Mutating a nanobody against a RiboL-PSP-HEPN domain-containing protein

The target was a RiboL-PSP-HEPN domain-containing protein from Alphaproteobacteria, possibly just one domain of it: MIRTLLEKAIQDTVMSFQRLNEQLYERQSGKTARRNAFQNLDVGSDLWKAEIGHAYVDLIGQAKLDQLKIYFQQRHLLAHQQGIVDQDYIDRSGDKTYAAGQRLLIRDSVVREFADVIEELSHELTKKIGP

The starting nanobody, numbered sequentially along the chain, was: QVQLVESGGGLVQAGDSLRLSCAASGLTFINADLGWFRQAPGREREFVASIDWLGEPLYGTDSVKGRFAISRDNAKNTMYLQMNSLKPEDTAVYYCAANGNVDNEEEVDYWGQGTQVTVSS

The two are predicted to dock like this:
Amino acid sequence: MIRTLLEKAIQDTVMSFQRLNEQLYERQSGKTARRNAFQNLDVGSDLWKAEIGHAYVDLIGQAKLDQLKIYFQQRHLLAHQQGIVDQDYIDRSGDKTYAAGQRLLIRDSVVREFADVIEELSHELTKKIGP
Amino acid sequence: QVQLVESGGGLVQAGDSLRLSCAASGLTFINADLGWFRQAPGREREFVASIDWLGEPLYGTDSVKGRFAISRDNAKNTMYLQMNSLKPEDTAVYYCAANGNVDNEEEVDYWGQGTQVTVSS
Repeated sequence: MIRTLLEKAIQDTVMSFQRLNEQLYERQSGKTARRNAFQNLDVGSDLWKAEIGHAYVDLIGQAKLDQLKIYFQQRHLLAHQQGIVDQDYIDRSGDKTYAAGQRLLIRDSVVREFADVIEELSHELTKKIGP
Repeated sequence: QVQLVESGGGLVQAGDSLRLSCAASGLTFINADLGWFRQAPGREREFVASIDWLGEPLYGTDSVKGRFAISRDNAKNTMYLQMNSLKPEDTAVYYCAANGNVDNEEEVDYWGQGTQVTVSS
């Protein structure tokens, strides 16, 4: 029960971020981004670099971006791999706390940290785009 | 520079199968959205199928659904279109597409040169 709610919170955070970025991108560029582009931090970062000259790393720094990459990869596992860690997760995220075959554990501290970093990124992005 | 190279086209008889390949280079393949379009002589180029970076497919007209299957192999930087139960109306040049909105011809970023598929009755 509690595990499912925490896992859903991670997925909802990514979806909310995706929706915000899609709306901002359409406003800024006059175009619709490719589907699900903002569920991928690399793709989203490249789109913003092209449109406003700032990648996500320019907005929140490498340490926080690395943290977000872990959480986005965890969301990918939850959405598509039933939360089971595979080698792609380990390689893409750099998260050495798991081995392949283990089930992902989402703690409430992760949910809060993720929300905080996403709020910071969303705020900095909105500031760069302006009113 | 981005290059998309199609292969696997040819002349076949109605009812046959073909598998088209699109080898991609010059882009980050695991982040790419990919698609297939086709153009018969004298007709507009039409959407056949796409597969996004998550591996989720989308198919065009109902006549394509159930006969064609799109897939991707990220290790080989290659997308595939498996075409089964081919009909003469499938005769066309088939084009690989990458990035932009690959579901919409006007929003595609990169195109291949095309491969001819001819289905005789």

All structures and binding changes described here were computed predictions, not measurements.

The first candidate combined A32P in the binder's CDR1 with W53I in CDR2. A32 only grazed the target's R34, whereas W53 lay against the target's N36, Q39 and N40. With these mutations, predicted binding weakened sharply, and the complex could not be placed with confidence. Isoleucine may have covered too little of that loop, or proline may have distorted CDR1, but the pair could not be separated. The starting design remained the incumbent.

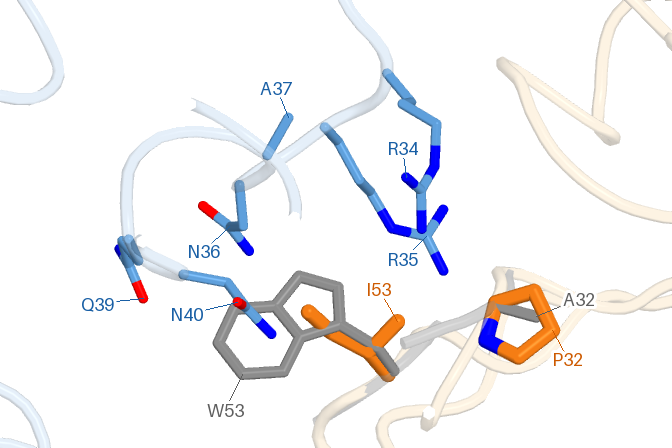
W53I and A32P laid onto the earlier design's pose near target R34, R35, N36, Q39 and N40, with old side chains gray, new ones orange and target residues blue. Here and below, any dashes link polar atoms that lie close in one sampled model; only those that persist from model to model count as bonds in the text.

Next came D33E, at a CDR1 aspartate that formed a salt bridge with the target's R34. In its presence, modelled binding appeared diminished, and no reliable pose emerged. Glutamate keeps the charge and adds one methylene, so a negative charge here was evidently not sufficient, perhaps because the carboxylate's placement mattered. The mutation was dropped.

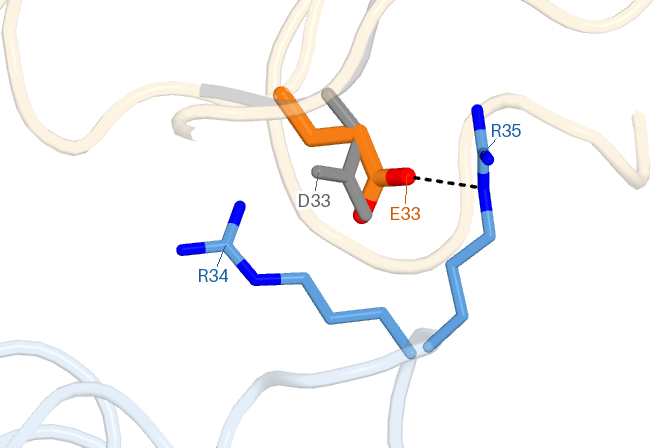
D33E beside the target's R34 and R35.

D33M and D103Y together replaced the binder aspartates that paired with the target's R34 and R35, respectively. For the complex, this variant was predicted to be strongly affinity-reducing, and its pose was uncertain. Losing both salt bridges to neighbouring arginines at once was a plausible cause, although neither mutation could be blamed individually. Neither was kept.

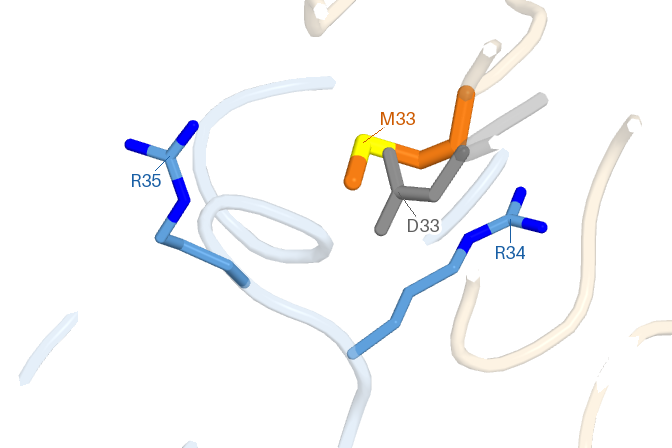
D33M with target residues R34 and R35.

D52I altered a CDR2 aspartate that both packed against the target's R35 and made a salt bridge with it. According to the structural model, the mutation greatly decreased binding and left no trustworthy pose. Isoleucine offers a guanidinium group neither a countercharge nor a hydrogen-bond acceptor, which probably made it a poor partner. The incumbent kept D52.

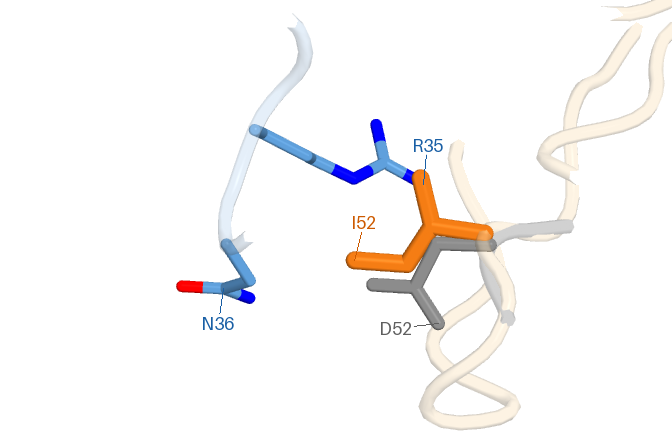
D52I laid onto the earlier design's pose, next to target R35 and N36.

N31L changed a CDR1 asparagine that hydrogen-bonded to the target's N40, rested on its V43 and reached its R34 through a main-chain hydrogen bond. One would expect this variant to bind far more weakly than the incumbent, and the model settled on no convincing arrangement. Leucine is similar in size and might have suited the valine, but it lacks the amide, suggesting that the polar contact with N40 mattered. It was set aside.

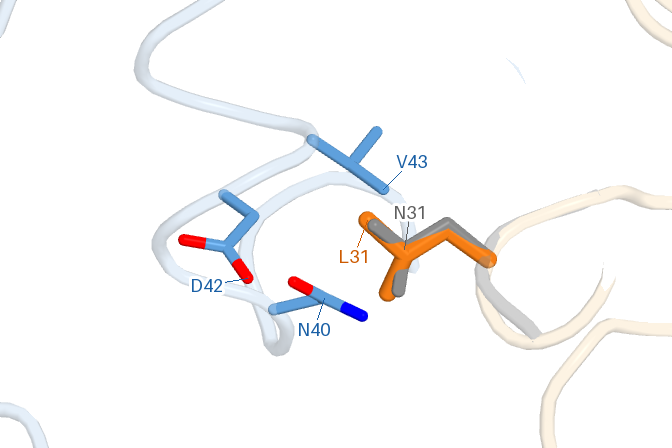
N31L superimposed on the earlier design's pose, with target N40, D42 and V43.

In CDR3, N99E replaced an asparagine that only brushed the target's R34. With N99E, predicted binding fell steeply and the pose became unreliable. An acid near an arginine might have looked attractive, and the loss of so faint a contact did not explain the result. The asparagine may have helped to shape the binder's own loop, and it stayed.

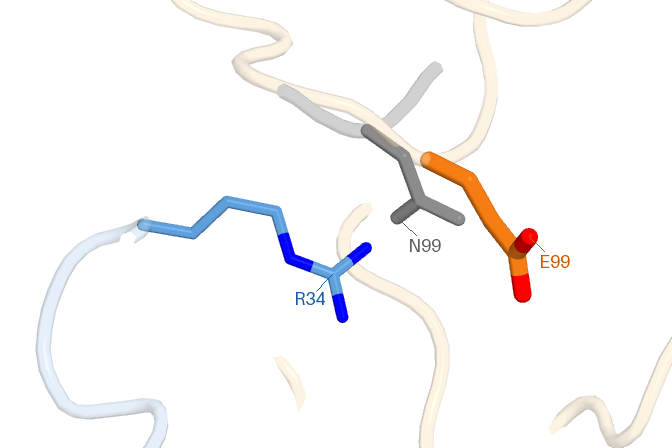
N99E near the target's R34.

The next candidate carried I30R in CDR1 and L58R in CDR2. I30 packed against the target's R92, while L58 made only glancing contact with the target's R35. In the presence of both arginines, predicted binding appeared enhanced. The binder's R30 formed a salt bridge with the target's D42 and still lay against R92, and R58 now packed against R35.

Each new arginine sat close to a like charge, but arginines can stack, and nearby acids may have offset the repulsion. The gain could have come from either mutation or both. This candidate became the incumbent.

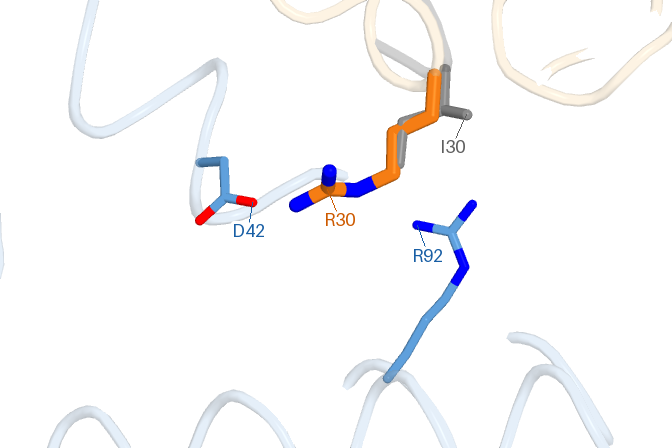
I30R with the target's D42 and R92.

On that background came D33W, replacing an aspartate that packed against the target's R34 as well as pairing with its charge. This variant was computed to be affinity-reducing. The tryptophan touched the target's R34, R35, A37 and V43 and hydrogen-bonded to the backbone of R35. The binder's S50 also gained a hydrogen bond to R35, and its D52 gained packing on R35 and a hydrogen bond to the target's N36.

Against that, the salt bridge at position 33 disappeared, as did the main-chain hydrogen bond from the binder's N31 to R34. The bulky ring may have bought its contacts by displacing CDR1. The incumbent stood.

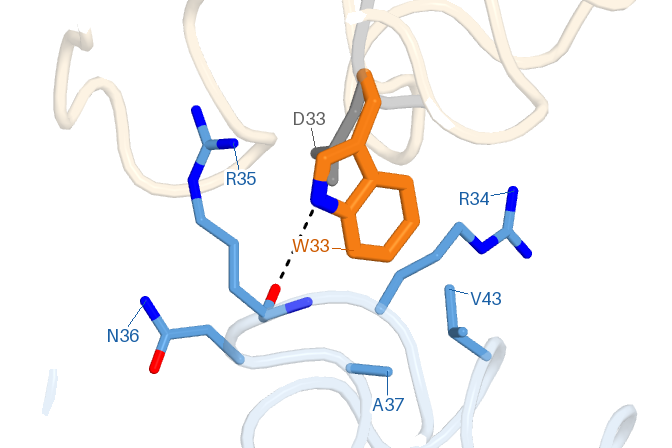
D33W among target residues R34, R35, N36, A37 and V43.

R58N was then paired with G100D. The binder's R58 lay against the target's R35, and G100 in CDR3 scarcely reached the target's R34. According to the model, the pair decreased binding drastically, with no dependable pose. Both mutations made the binder less positive, so simple charge matching to these arginines was a poor guide. Lost packing at 58 or lost backbone freedom at 100 could have been responsible, and both were discarded.

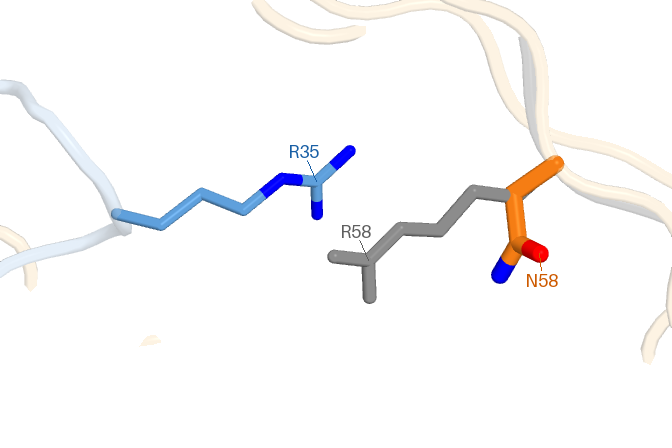
R58N laid onto the earlier design's pose beside target R35.

E56M changed a CDR2 glutamate that had no persistent contact with the target. One would expect this variant to bind more weakly than the incumbent. Methionine found no stable contact either, and the binder's D33 lost its packing against the target's R34. The contacts did not really explain the result, though an indirect effect on loop shape or overall charge was possible. E56 was retained.

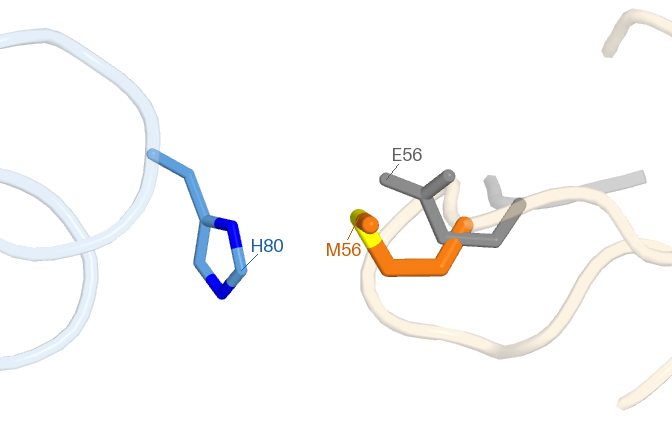
E56M shown with the target's H80.

N99Y returned to the binder's asparagine at the fringe of the target's R34. With tyrosine there, predicted binding weakened severely, and the model could not dock the binder confidently. An acid and an aromatic had now fared alike, which suggested a need for the small asparagine itself, perhaps to support CDR3. The incumbent was unchanged.

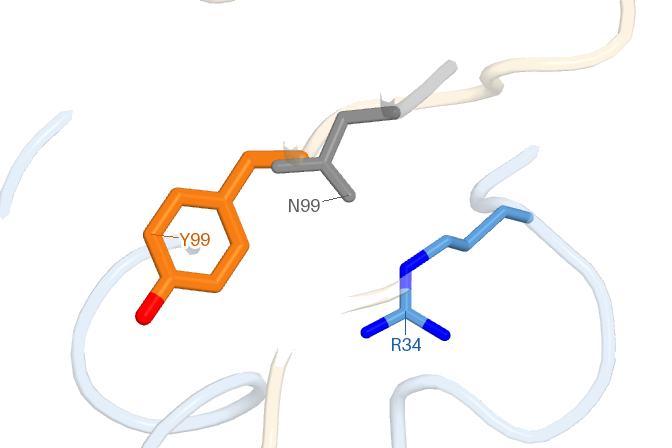
N99Y next to the target's R34.

N31R replaced the binder's asparagine that hydrogen-bonded to the target's N40 and R34 and touched its V43. In the presence of N31R, modelled binding appeared greatly diminished, and the pose was in doubt. Arginine can donate hydrogen bonds, but it is long and charged. Taken with the leucine result, this pointed to a site suited to a short, neutral amide, and N31 stayed.

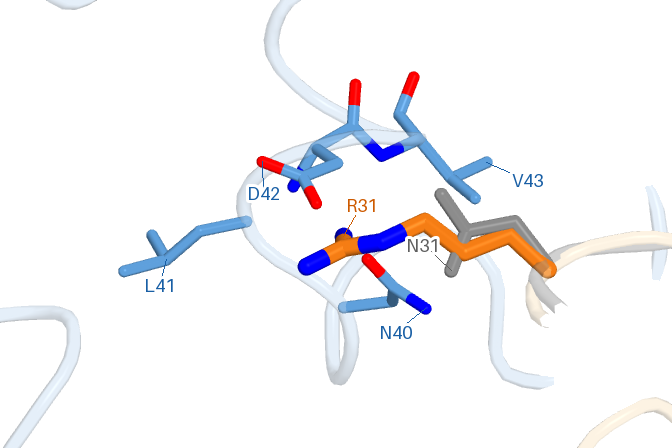
N31R placed on the earlier design's pose, with target N40, L41, D42 and V43.

D52S exchanged the binder's aspartate, still salt-bridged to the target's R35, for a smaller polar residue. The variant was predicted to be markedly affinity-reducing and gave no credible pose. Since a hydroxyl served no better than the hydrophobic isoleucine, the carboxylate was probably what R35 needed from this position. Serine was not carried forward.

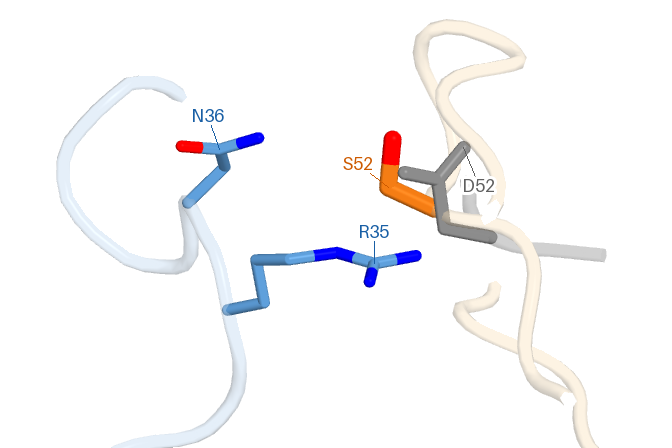
D52S with target residues R35 and N36.

L54I was a change of branching in CDR2, where the leucine made only light contact with the target's N36, Q39, H76 and H80. According to the structural model, it increased binding. The isoleucine packed against H76 and H80, which lie one helical turn apart. Branching closer to the backbone probably presented the same hydrophobic bulk in a better shape for the histidine rings. This candidate took over as the incumbent.

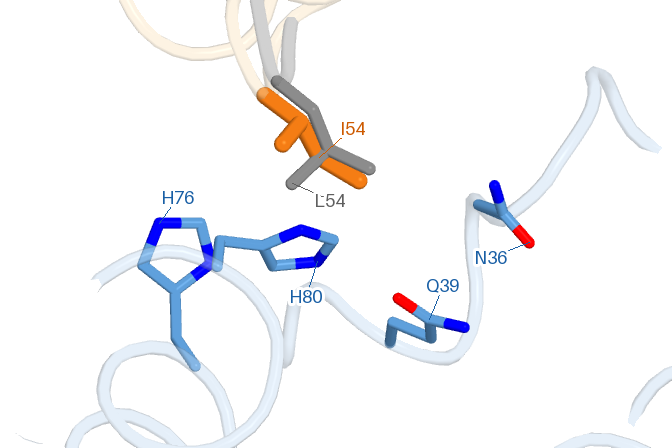
L54I among the target's N36, Q39, H76 and H80.

W53R altered the neighbouring binder tryptophan, which hydrogen-bonded to the backbone of the target's N36 and packed against its Q39 and N40. One would expect this variant to bind much more weakly than the incumbent, and its placement was uncertain. Arginine has a hydrogen-bond donor but no broad, rigid ring, and it would bring more positive charge to an already basic target loop. Either could have hurt, and W53 was kept.

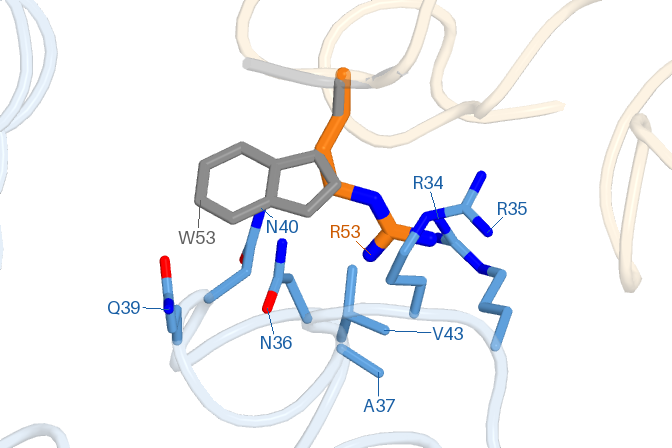
W53R laid onto the earlier design's pose, with target R34, R35, N36, A37, Q39, N40 and V43.

D33Q neutralised the binder's aspartate that packed against the target's R34 and formed a salt bridge with it. With D33Q, predicted binding improved. Glutamine kept the packing and hydrogen-bonded to the backbone of the target's R35. As with tryptophan, the binder's S50 gained a hydrogen bond to R35, while D52 gained packing on R35 and a hydrogen bond to the target's N36. This time the main-chain bond from the binder's N31 survived, although its R30 lost packing on the target's R92 and its I54 on H76.

The salt bridge at 33 was therefore dispensable. An amide can donate a hydrogen bond to a backbone carbonyl, which glutamate cannot, and it probably did so with less disturbance than tryptophan. This candidate became the incumbent.

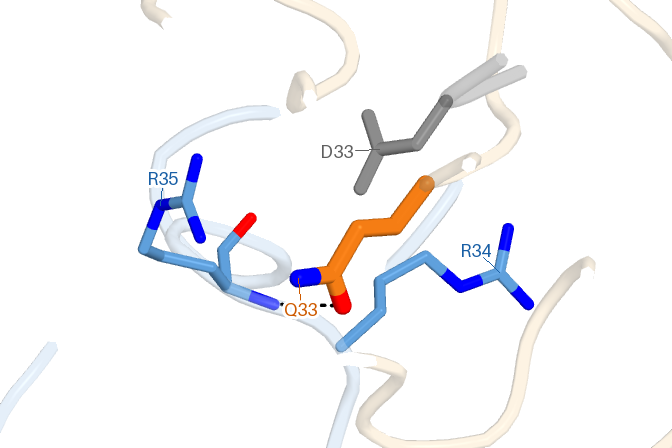
D33Q beside target R34 and R35.

W53H was combined with G100W. The binder's W53 hydrogen-bonded to the backbone of the target's N36 and covered N36, Q39, N40 and H76, while G100 was only just in touch with the target's R34. In the presence of this pair, predicted binding appeared sharply diminished, with no secure pose. Histidine may have been too small for that surface, or tryptophan too large for the glycine's place. The two effects could not be disentangled, and the incumbent stood.

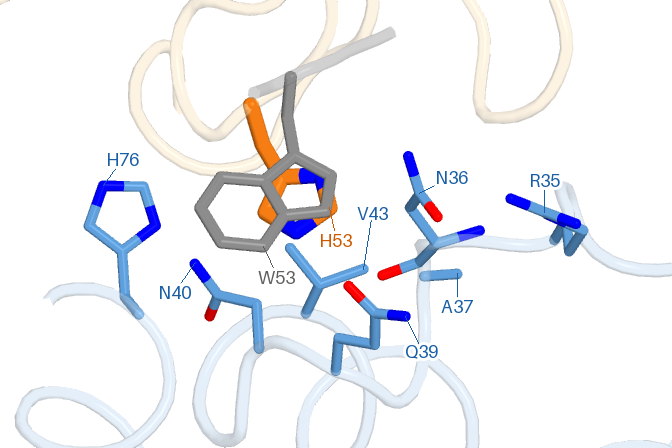
W53H with the target's R35, N36, A37, Q39, N40, V43 and H76.

The best design overall thus carried I30R, D33Q, L54I and L58R. It had a confidently modelled interface and was predicted to bind far better than the starting nanobody. Its sequence was: QVQLVESGGGLVQAGDSLRLSCAASGLTFRNAQLGWFRQAPGREREFVASIDWIGEPRYGTDSVKGRFAISRDNAKNTMYLQMNSLKPEDTAVYYCAANGNVDNEEEVDYWGQGTQVTVSS

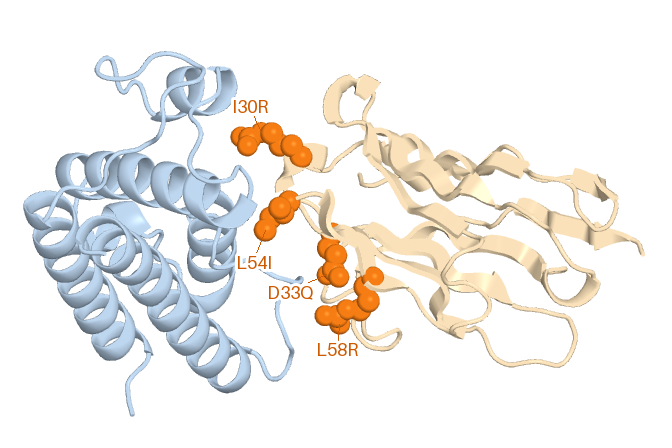
The whole final complex, with the target pale blue, the binder pale orange and side chains that differ from the start as orange spheres.

The predictions favored a binder built around the target's loop from K31 to N40, and especially R35. That arginine was held by acids at binder positions 52 and 103, a hydroxyl at 50, the main chain of 56 and packing from R58, with a neutral glutamine at 33 bonding to its backbone. The model also favored a short amide at binder position 31 for the target's N40, tryptophan at 53 across N36, Q39 and N40, and isoleucine at 54 against N36 and H80. The binder's N101 and E107, never varied, hydrogen-bonded to the target's T32. The arginines at 30 and 58 were favored only as a pair, and the salt bridge from 30 to the target's D42 was absent from the final model.

The predictions argued against removing the acid at binder position 52, replacing N31 or W53, or putting glutamate or tryptophan at 33. They also discouraged treating E56, N99 and, less certainly, G100 as free positions merely because they made little contact. Well-placed hydrogen bonds and close shape fit were favored over extra bulk or extra acids near the target's arginines.